Designing a minibinder against HtpG

The target is a stretch of HtpG, the bacterial Hsp90 chaperone, from Flavobacteriales. The site is a largely nonpolar surface of helices, bordered by loops and a short strand. All structures and binding effects here are inferred by computation rather than observed.

Target sequence: MTKEDEEKLKPVFEGLVSKDKFVVQFESMSETDVPMMITQSEFMRRMKEQQAMGGGGMNFMGNMPEMFNLVVNANHPLTSQILGEKSKKAQKNLAKQATDLALLAQGMLKGEELTAFIKRSVGLLSQEK

Starting binder, 79 residues: SSSDSIIDTLITLLETIVPVAPYNENLEDFLMIMIDVLEEKIEKTDPDSPKYKRYKRLLKIFKKILRKLRRKKRKEEKS

Predicted structure:
């Protein structure tokens, strides 16, 4: 997938998650690796490690926003499929379903978002023509 | 159809992600709900219909994924 293709898809995924909590990244992983994954920000991981090592008696890290990476596998066939969707609505729907499942698998899809994901998924089974 | 494409995508994601994800109840609940819905649709669908074969295939896939997830639960409890 080209750099230009990534620039086309990045706003699609950025529109699906909170920019306060997620950075959208593309990585060239194996075609058989996961299409998407959630990782913790390297900055936040280092800050937590420094807090644990420092032991300064102050827990200011407990108040920092959680930051995660939504990592999209640039080499996965699903990513190419999403890029190739001609309808913007279909593209968004496919990307949304993929993103929400990745969140669900990490225990990060809860409340109204979980209910909506389940309802959409059941609705897909009910759309028979 | 676009619904079939999205369902196929969901299956691919589940088959790829579930083996590497930790167990969580919400994922199990999701799978059980999809299975229940598929079983109801199979019951109401003509066995000679192409839809019947698709529902049966989907049901088999979701049940396989659920079994893999439940194996993770048992492994995590036995550590």
């Amino acid at each position: 997938m080209t750099k230009e293709d990534e620039e086309k898809l990045k706003p699609v995924f950025e529109g699906l998650v909170s920019k306060d909590k997620f950075v959208v990244q593309f990585e060239s992983m194996s075609e058989t690796d996961v299409p998407m994954m959630i990782t913790q920000s390297e900055f936040m991981r280092r800050m937590k490690e420094q807090q644990a090592m420092g032991g300064g008696g102050m827990n200011f890290m407990g108040n920092m926003p959680e930051m995660f990476n939504l990592v999209v596998n640039a080499n996965h066939p699903l990513t190419s499929q999403i890029l190739g969707e001609k309808s913007k609505k279909a593209q968004k729907n496919l990307a949304k379903q993929a993103t929400d499942l990745a969140l669900l698998a990490q225990g990060m899809l809860k409340g109204e978002e979980l209910t909506a994901f389940i309802k959409r998924s059941v609705g897909l089974l009910s759309q028979e023509k | 159809s676009s619904s079939d494409s999205i369902i196929d995508t969901l299956i691919t994601l589940l088959e790829t992600i579930v083996p590497v994800a930790p167990y969580n109840e919400n994922l199990e609940d999701f799978l059980m709900i999809m299975i229940d819905v598929l079983e109801e649709k199979i019951e109401k669908t003509d066995p000679d219909s192409p839809k019947y074969k698709r529902y049966k295939r989907l049901l088999k896939i979701f049940k396989k994924i659920l079994r893999k997830l439940r194996r993770k639960k048992r492994k995590e409890e036995k550590s």

The binder lays helices 1 and 2 across the site, while helix 3 reaches the target's C-terminal tail. Each round edits the template, the best binder so far, and is judged against it. Edited positions are always the binder's, and the residues they touch are the target's.

We begin with L27Y/M34F in helix 2, where L27 rests on target L104 and M34 on target S121, V122 and L125. Once these edits are made, the binder is predicted to grip far more loosely than the template. No reliable pose emerges, so we can only suspect that the rings crowd the interface.

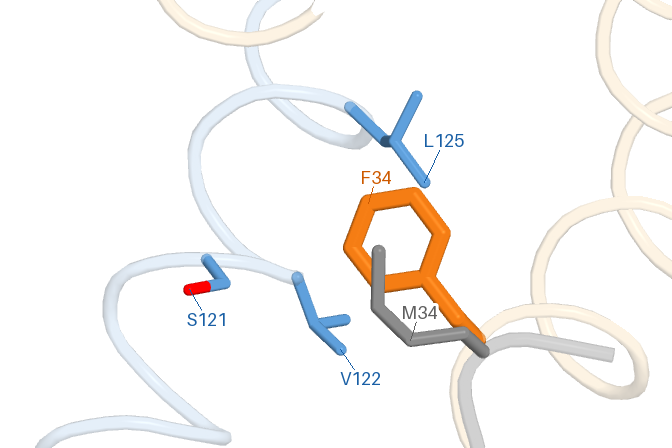
M34F beside target S121, V122 and L125, with the old side chain gray, the new one orange and target residues blue. Throughout, dashed lines are the polar contacts of just the one model drawn; a bond that most other predictions lack is treated as absent in the text.

Next comes P22Q/F30M/I33L. Loop residue P22 grazes target A105; in helix 2, F30 covers target L104, F117 and S121, and I33 meets I118. Within the binder, this change sharply decreases predicted affinity. Q22 finds no partner, L33 keeps I118, and M30 trades S121 for I118. Methionine may replace the broad ring poorly.

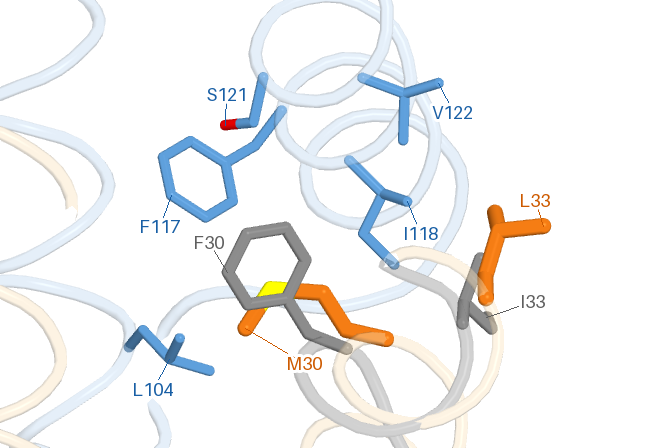
F30M/I33L with target L104, F117, I118, S121 and V122.

In L14D/V20I/A21P, helix 1 residues L14 and V20 lean on target L101 and brush V34 respectively, and loop residue A21 touches A105. When these edits are introduced, the modelled complex is weaker. D14 and I20 make no lasting contact, and P21 moves to target Q106. A charge beside nonpolar L101 is a plausible cost.

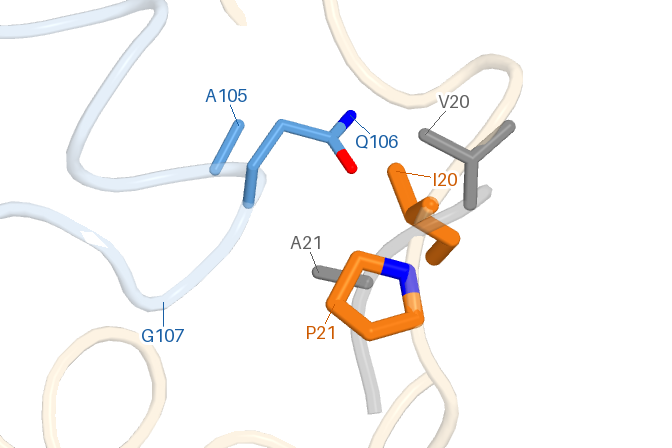
A21P/V20I near target A105, Q106 and G107, with the old binder laid onto the new pose.

Now take N26Q/L27M/K51R/L58V. N26 touches target L114 and L27 touches L104; in helix 3, K51 forms a salt bridge with target E128 and L58 skims L125. Predicted binding is flat against the template. Q26 keeps L114, M27 adds L101 and A105, R51 moves to Q127, and V58 loses touch. Gains and losses may cancel.

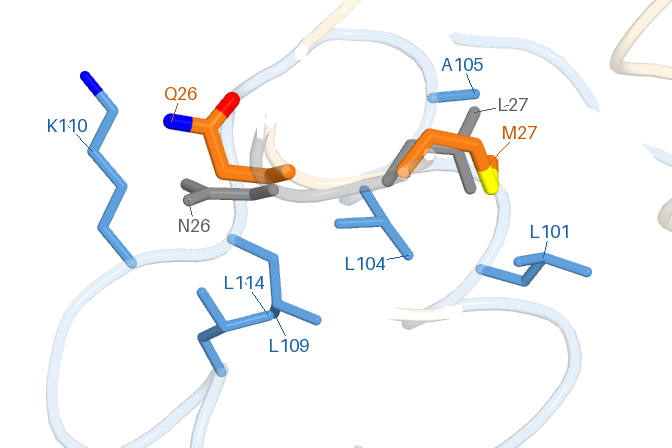
L27M/N26Q with target L101, L104, A105 and L114.

The next round is S1T/I6V/I7V/F30D. S1 grazes target K129, helix 1 residue I6 meets Q97 and L124, I7 meets L124 and L125, and F30 covers the patch around F117. If these edits are introduced, the predicted verdict is impairment. The pose shifts, both valines lose L124, and D30 hydrogen-bonds to target T115 instead. Shorter side chains and a charge probably leave nonpolar surface poorly covered.

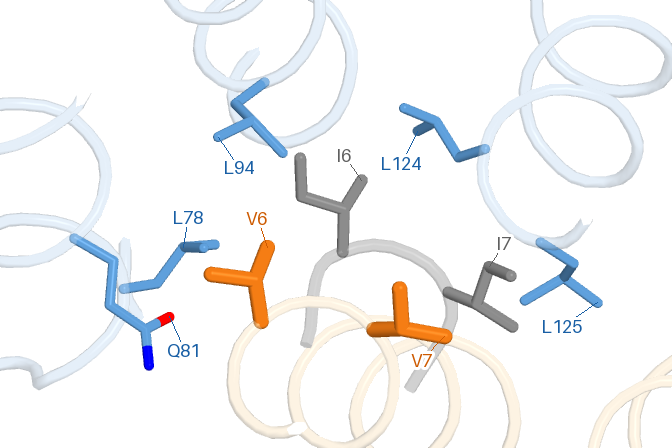
I6V/I7V with target Q81, L94, L124 and L125, the old binder laid onto the new pose.

Consider L10F/L27F/M34E. L10, in helix 1, lies against target L101 and F117, L27 against L104, and M34 against S121, V122 and L125. The set is likely very detrimental to binding relative to the template. F10 adds Q97 and S121 and F27 keeps L104, but E34 retains only S121. Glutamate presumably suits that greasy patch badly, though the rings may share the blame.

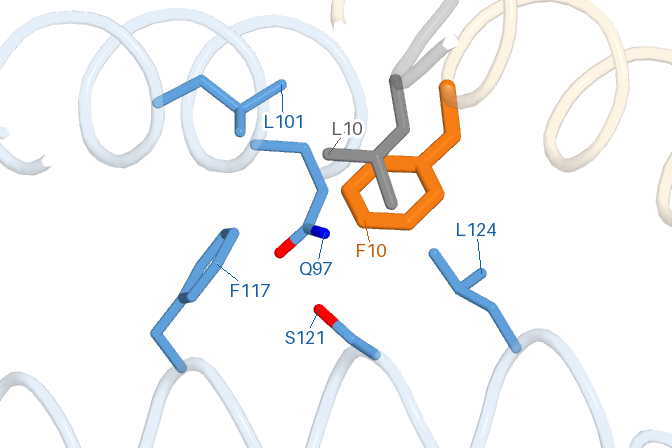
L10F with target Q97, L101, F117 and S121.

L27W/K51L/Y55R alters the contact with target L104 and two helix 3 contacts with target E128. Once it is made, the binder is expected to hold more loosely than the template. Yet W27 adds L101 and A105, L51 lies along E128 and K129, and R55 takes over the salt bridge. These contacts do not explain the loss, although every ring tried at 27 has accompanied a setback.

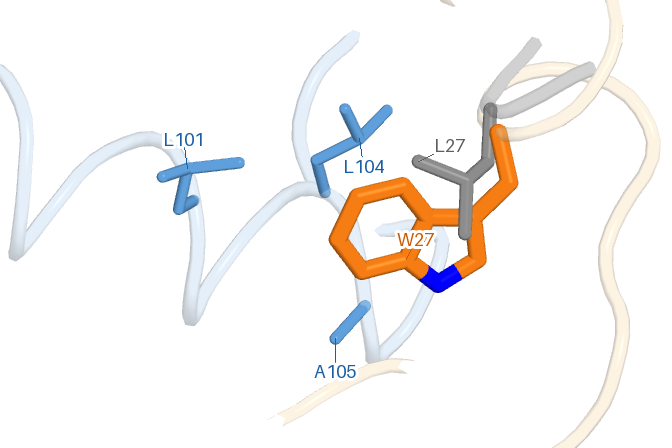
L27W with target L101, L104 and A105.

In L13M/N26D/K51M, helix 1 residue L13 sits among target P35, L78, A98 and L101, N26 touches L114, and K51 pairs with E128. This change increases the binder's predicted affinity, and the variant becomes the template. M13 also reaches A102, D26 forms a salt bridge with target K110, and M51 leaves the interface. Better filling or the new charge pair could be responsible; the old salt bridge seems dispensable.

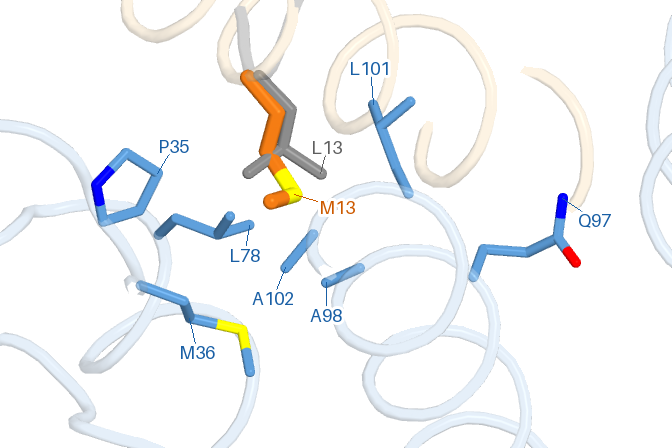
L13M among target P35, L78, A98, L101 and A102.

We turn to S3N/S5R/I17L/A21S. In helix 1, S3 touches target Q127, S5 hydrogen-bonds to Q81, and I17 only brushes V34 and A105; A21 now just skims A105. With these edits, the modelled complex is tighter, and all four are carried forward. N3 hydrogen-bonds to target E128, R5 pairs with E85, and L17 settles against V34, A102 and A105, while S21 stays peripheral. Leucine's branch, farther from the backbone, may fit better, and the polar links may help too.

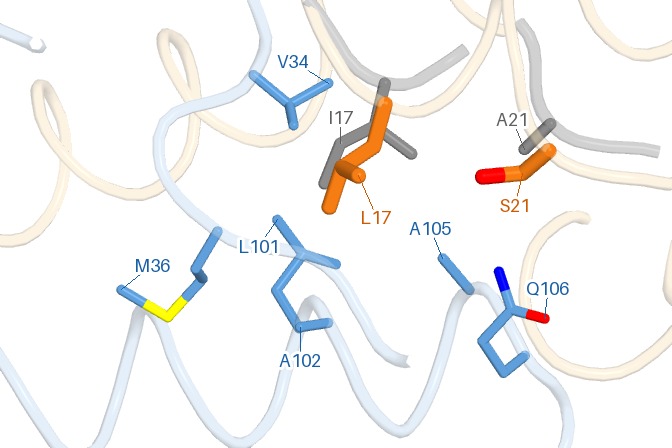
I17L/A21S with target V34, A102, A105 and Q106.

For S2M/T9I/P22R, S2 grazes target E128, helix 1 residue T9 contacts L78 and A98, and P22 skims A105 and Q106. Computed binding stays level with the template. M2 finds target A90 and L94, I9 adds L94, and R22 hardly engages. Binder M13 loses target L78, perhaps offsetting the gains.

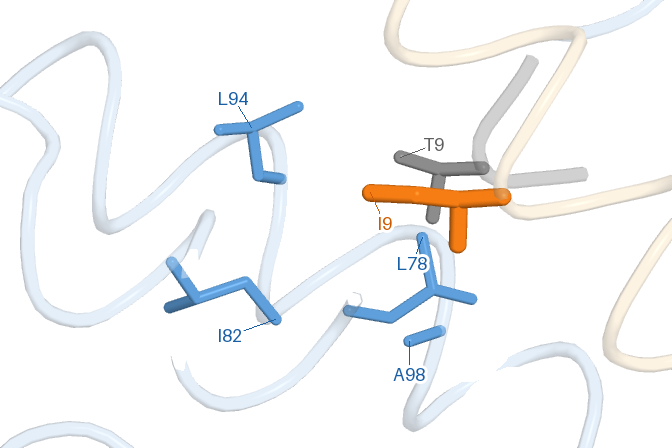
T9I with target L78, L94 and A98.

R5L/L38W changes the arginine paired with target E85 and a helix 2 leucine resting on target L125. The predicted verdict is impairment. L5 only skims its neighbors, and W38 keeps L125 while binder M34 loses it. Either the missing salt bridge or crowding by tryptophan could account for this.

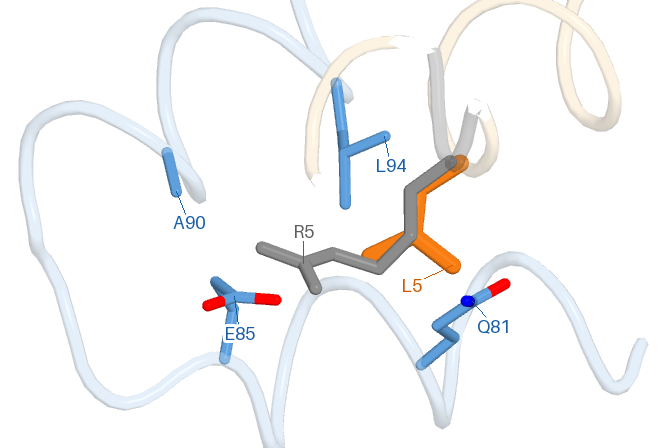
R5L near target Q81, E85 and L94.

S21A/P22R edits two loop residues that lightly touch target A105 and Q106. The pair is likely neutral for binding. Both replacements merely graze A105, which suggests that serine 21 contributed little to the earlier gain.

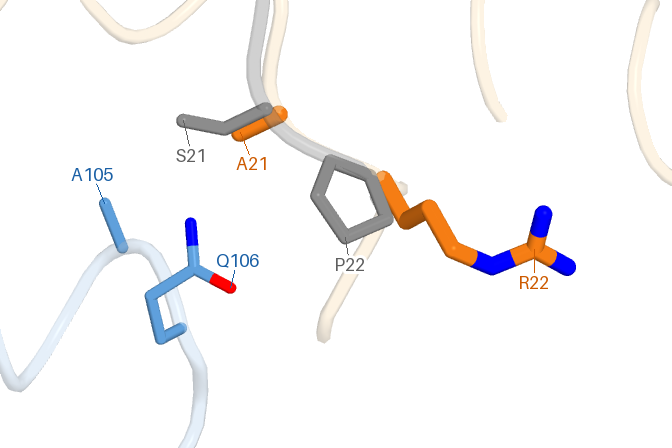
S21A/P22R beside target A105 and Q106.

Next is N3L/I33Q/M34K/S49I. N3 hydrogen-bonds to target E128, I33 meets I118, M34 covers S121, V122 and L125, and loop residue S49 has no stable partner. Once these edits are made, the predicted grip is far looser than the template's. No dependable pose results, so the cause is uncertain, but polar side chains at 33 and 34 would face nonpolar partners.

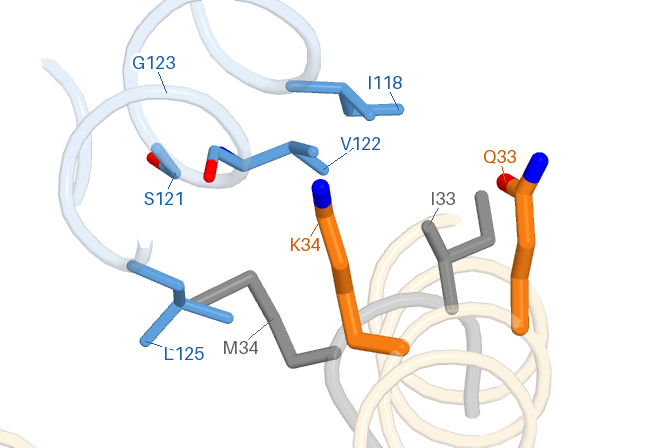
M34K/I33Q near target I118, S121, V122 and L125, with the variant laid onto the earlier design's pose.

In S2H/T12Y/M13Y, S2 grazes target E128, helix 1 residue T12 brushes P35 and H76, and M13 fills the pocket between P35 and L101. The change decreases predicted affinity. H2 meets target A90 and Y12 meets H76; Y13 hydrogen-bonds to the backbone of M36 and A98 but loses A102. A rigid ring may fit this pocket less well than a flexible chain.

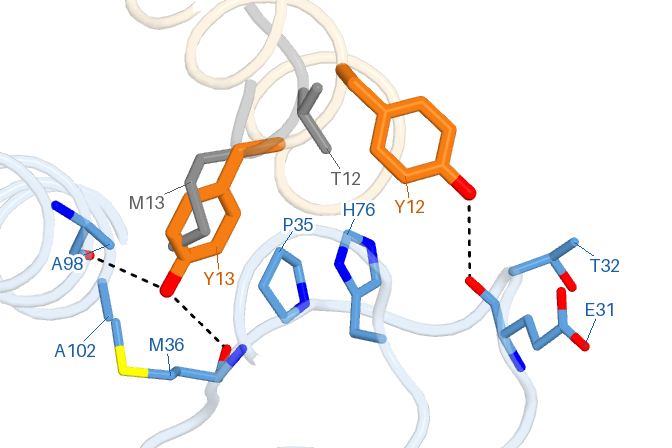
M13Y/T12Y with target P35, M36, H76, A98 and A102.

Now try I6M/L38N, where I6 contacts target L94, Q97 and L124, and L38 contacts L125. When these edits are introduced, the modelled complex is tighter, giving a new template. M6 extends to target N93, and N38 still touches L125. Methionine's reach may help, and position 38 apparently need not be nonpolar, but neither edit is tested alone.

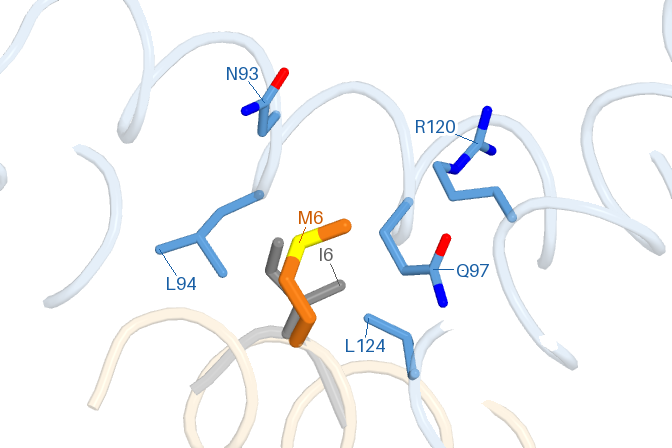
I6M with target N93, L94, Q97 and L124.

L10I/V20L changes a leucine on target L101 and a valine grazing target V34. Predicted binding is about the same, so the template stands. I10 adds Q97 and S121, and L20 sits more fully on V34. Both positions seem to tolerate modest aliphatic swaps.

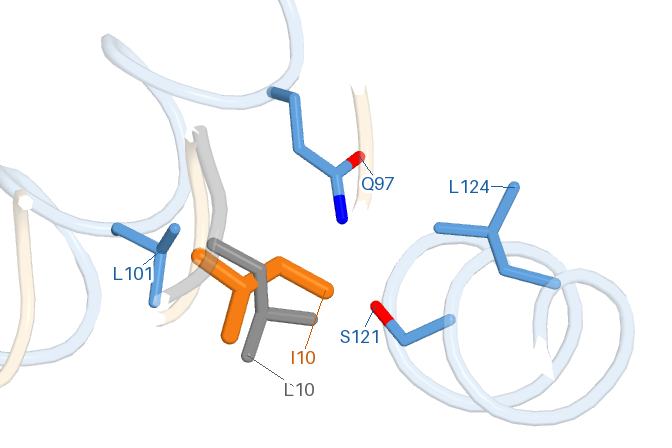
L10I with target Q97, L101 and S121.

Take N3Q/L17W. N3 now hydrogen-bonds to target Q127, and L17 nestles against V34, A102 and A105. If the pair is introduced, the predicted verdict is severe impairment. Q3 bonds to the backbone of target G123 and E128 instead. W17 adds target M36, but binder M13 loses it and binder T9 loses target Q97 and A98, suggesting that the large ring displaces helix 1.

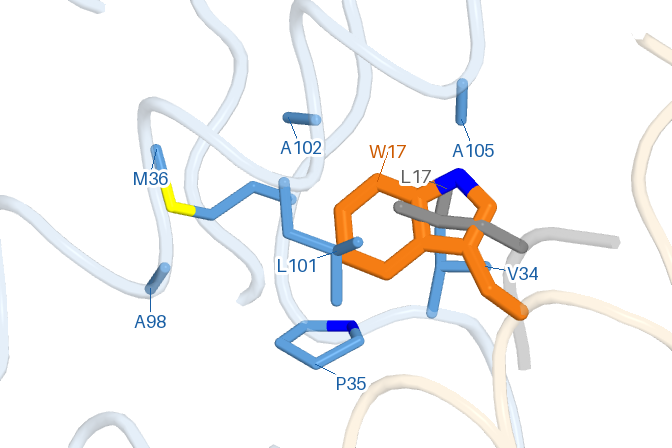
L17W with target V34, M36, A102 and A105.

The best design overall carries S3N/S5R/I6M/L13M/I17L/A21S/N26D/L38N/K51M. It is predicted to bind far better than the start, with a confidently modelled interface.

Final binder: SSNDRMIDTLITMLETLVPVSPYNEDLEDFLMIMIDVNEEKIEKTDPDSPMYKRYKRLLKIFKKILRKLRRKKRKEEKS

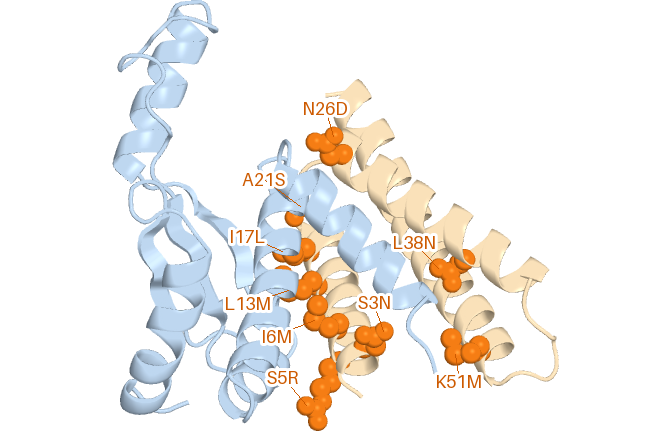
The final complex, with the target pale blue, the binder pale orange and side chains that differ from the start as orange spheres.

What does this target want? Edits came in groups, so these preferences are inferences. On binder helix 1, the predictions favor fitted aliphatic side chains: methionine at 6 near target L94 and L124, leucine or isoleucine at 10 and leucine at 14 against target L101, methionine in the pocket at 13, and leucine at 17 against target V34, A102 and A105. On helix 2 they favor leucine or methionine at 27, with F30, I33 and M34 covering the target's nonpolar surface from L104 to L125.

Polar residues are favored at the rim: binder N3 near target Q127, R5 opposite target E85, N24 bonded to the backbone of target L104 and A105, and N38 beside target L125. The predictions argue against charges at binder positions 14, 30 and 34, and against new aromatic rings at 10, 13, 17, 27, 34 and 38, even where a ring adds contacts.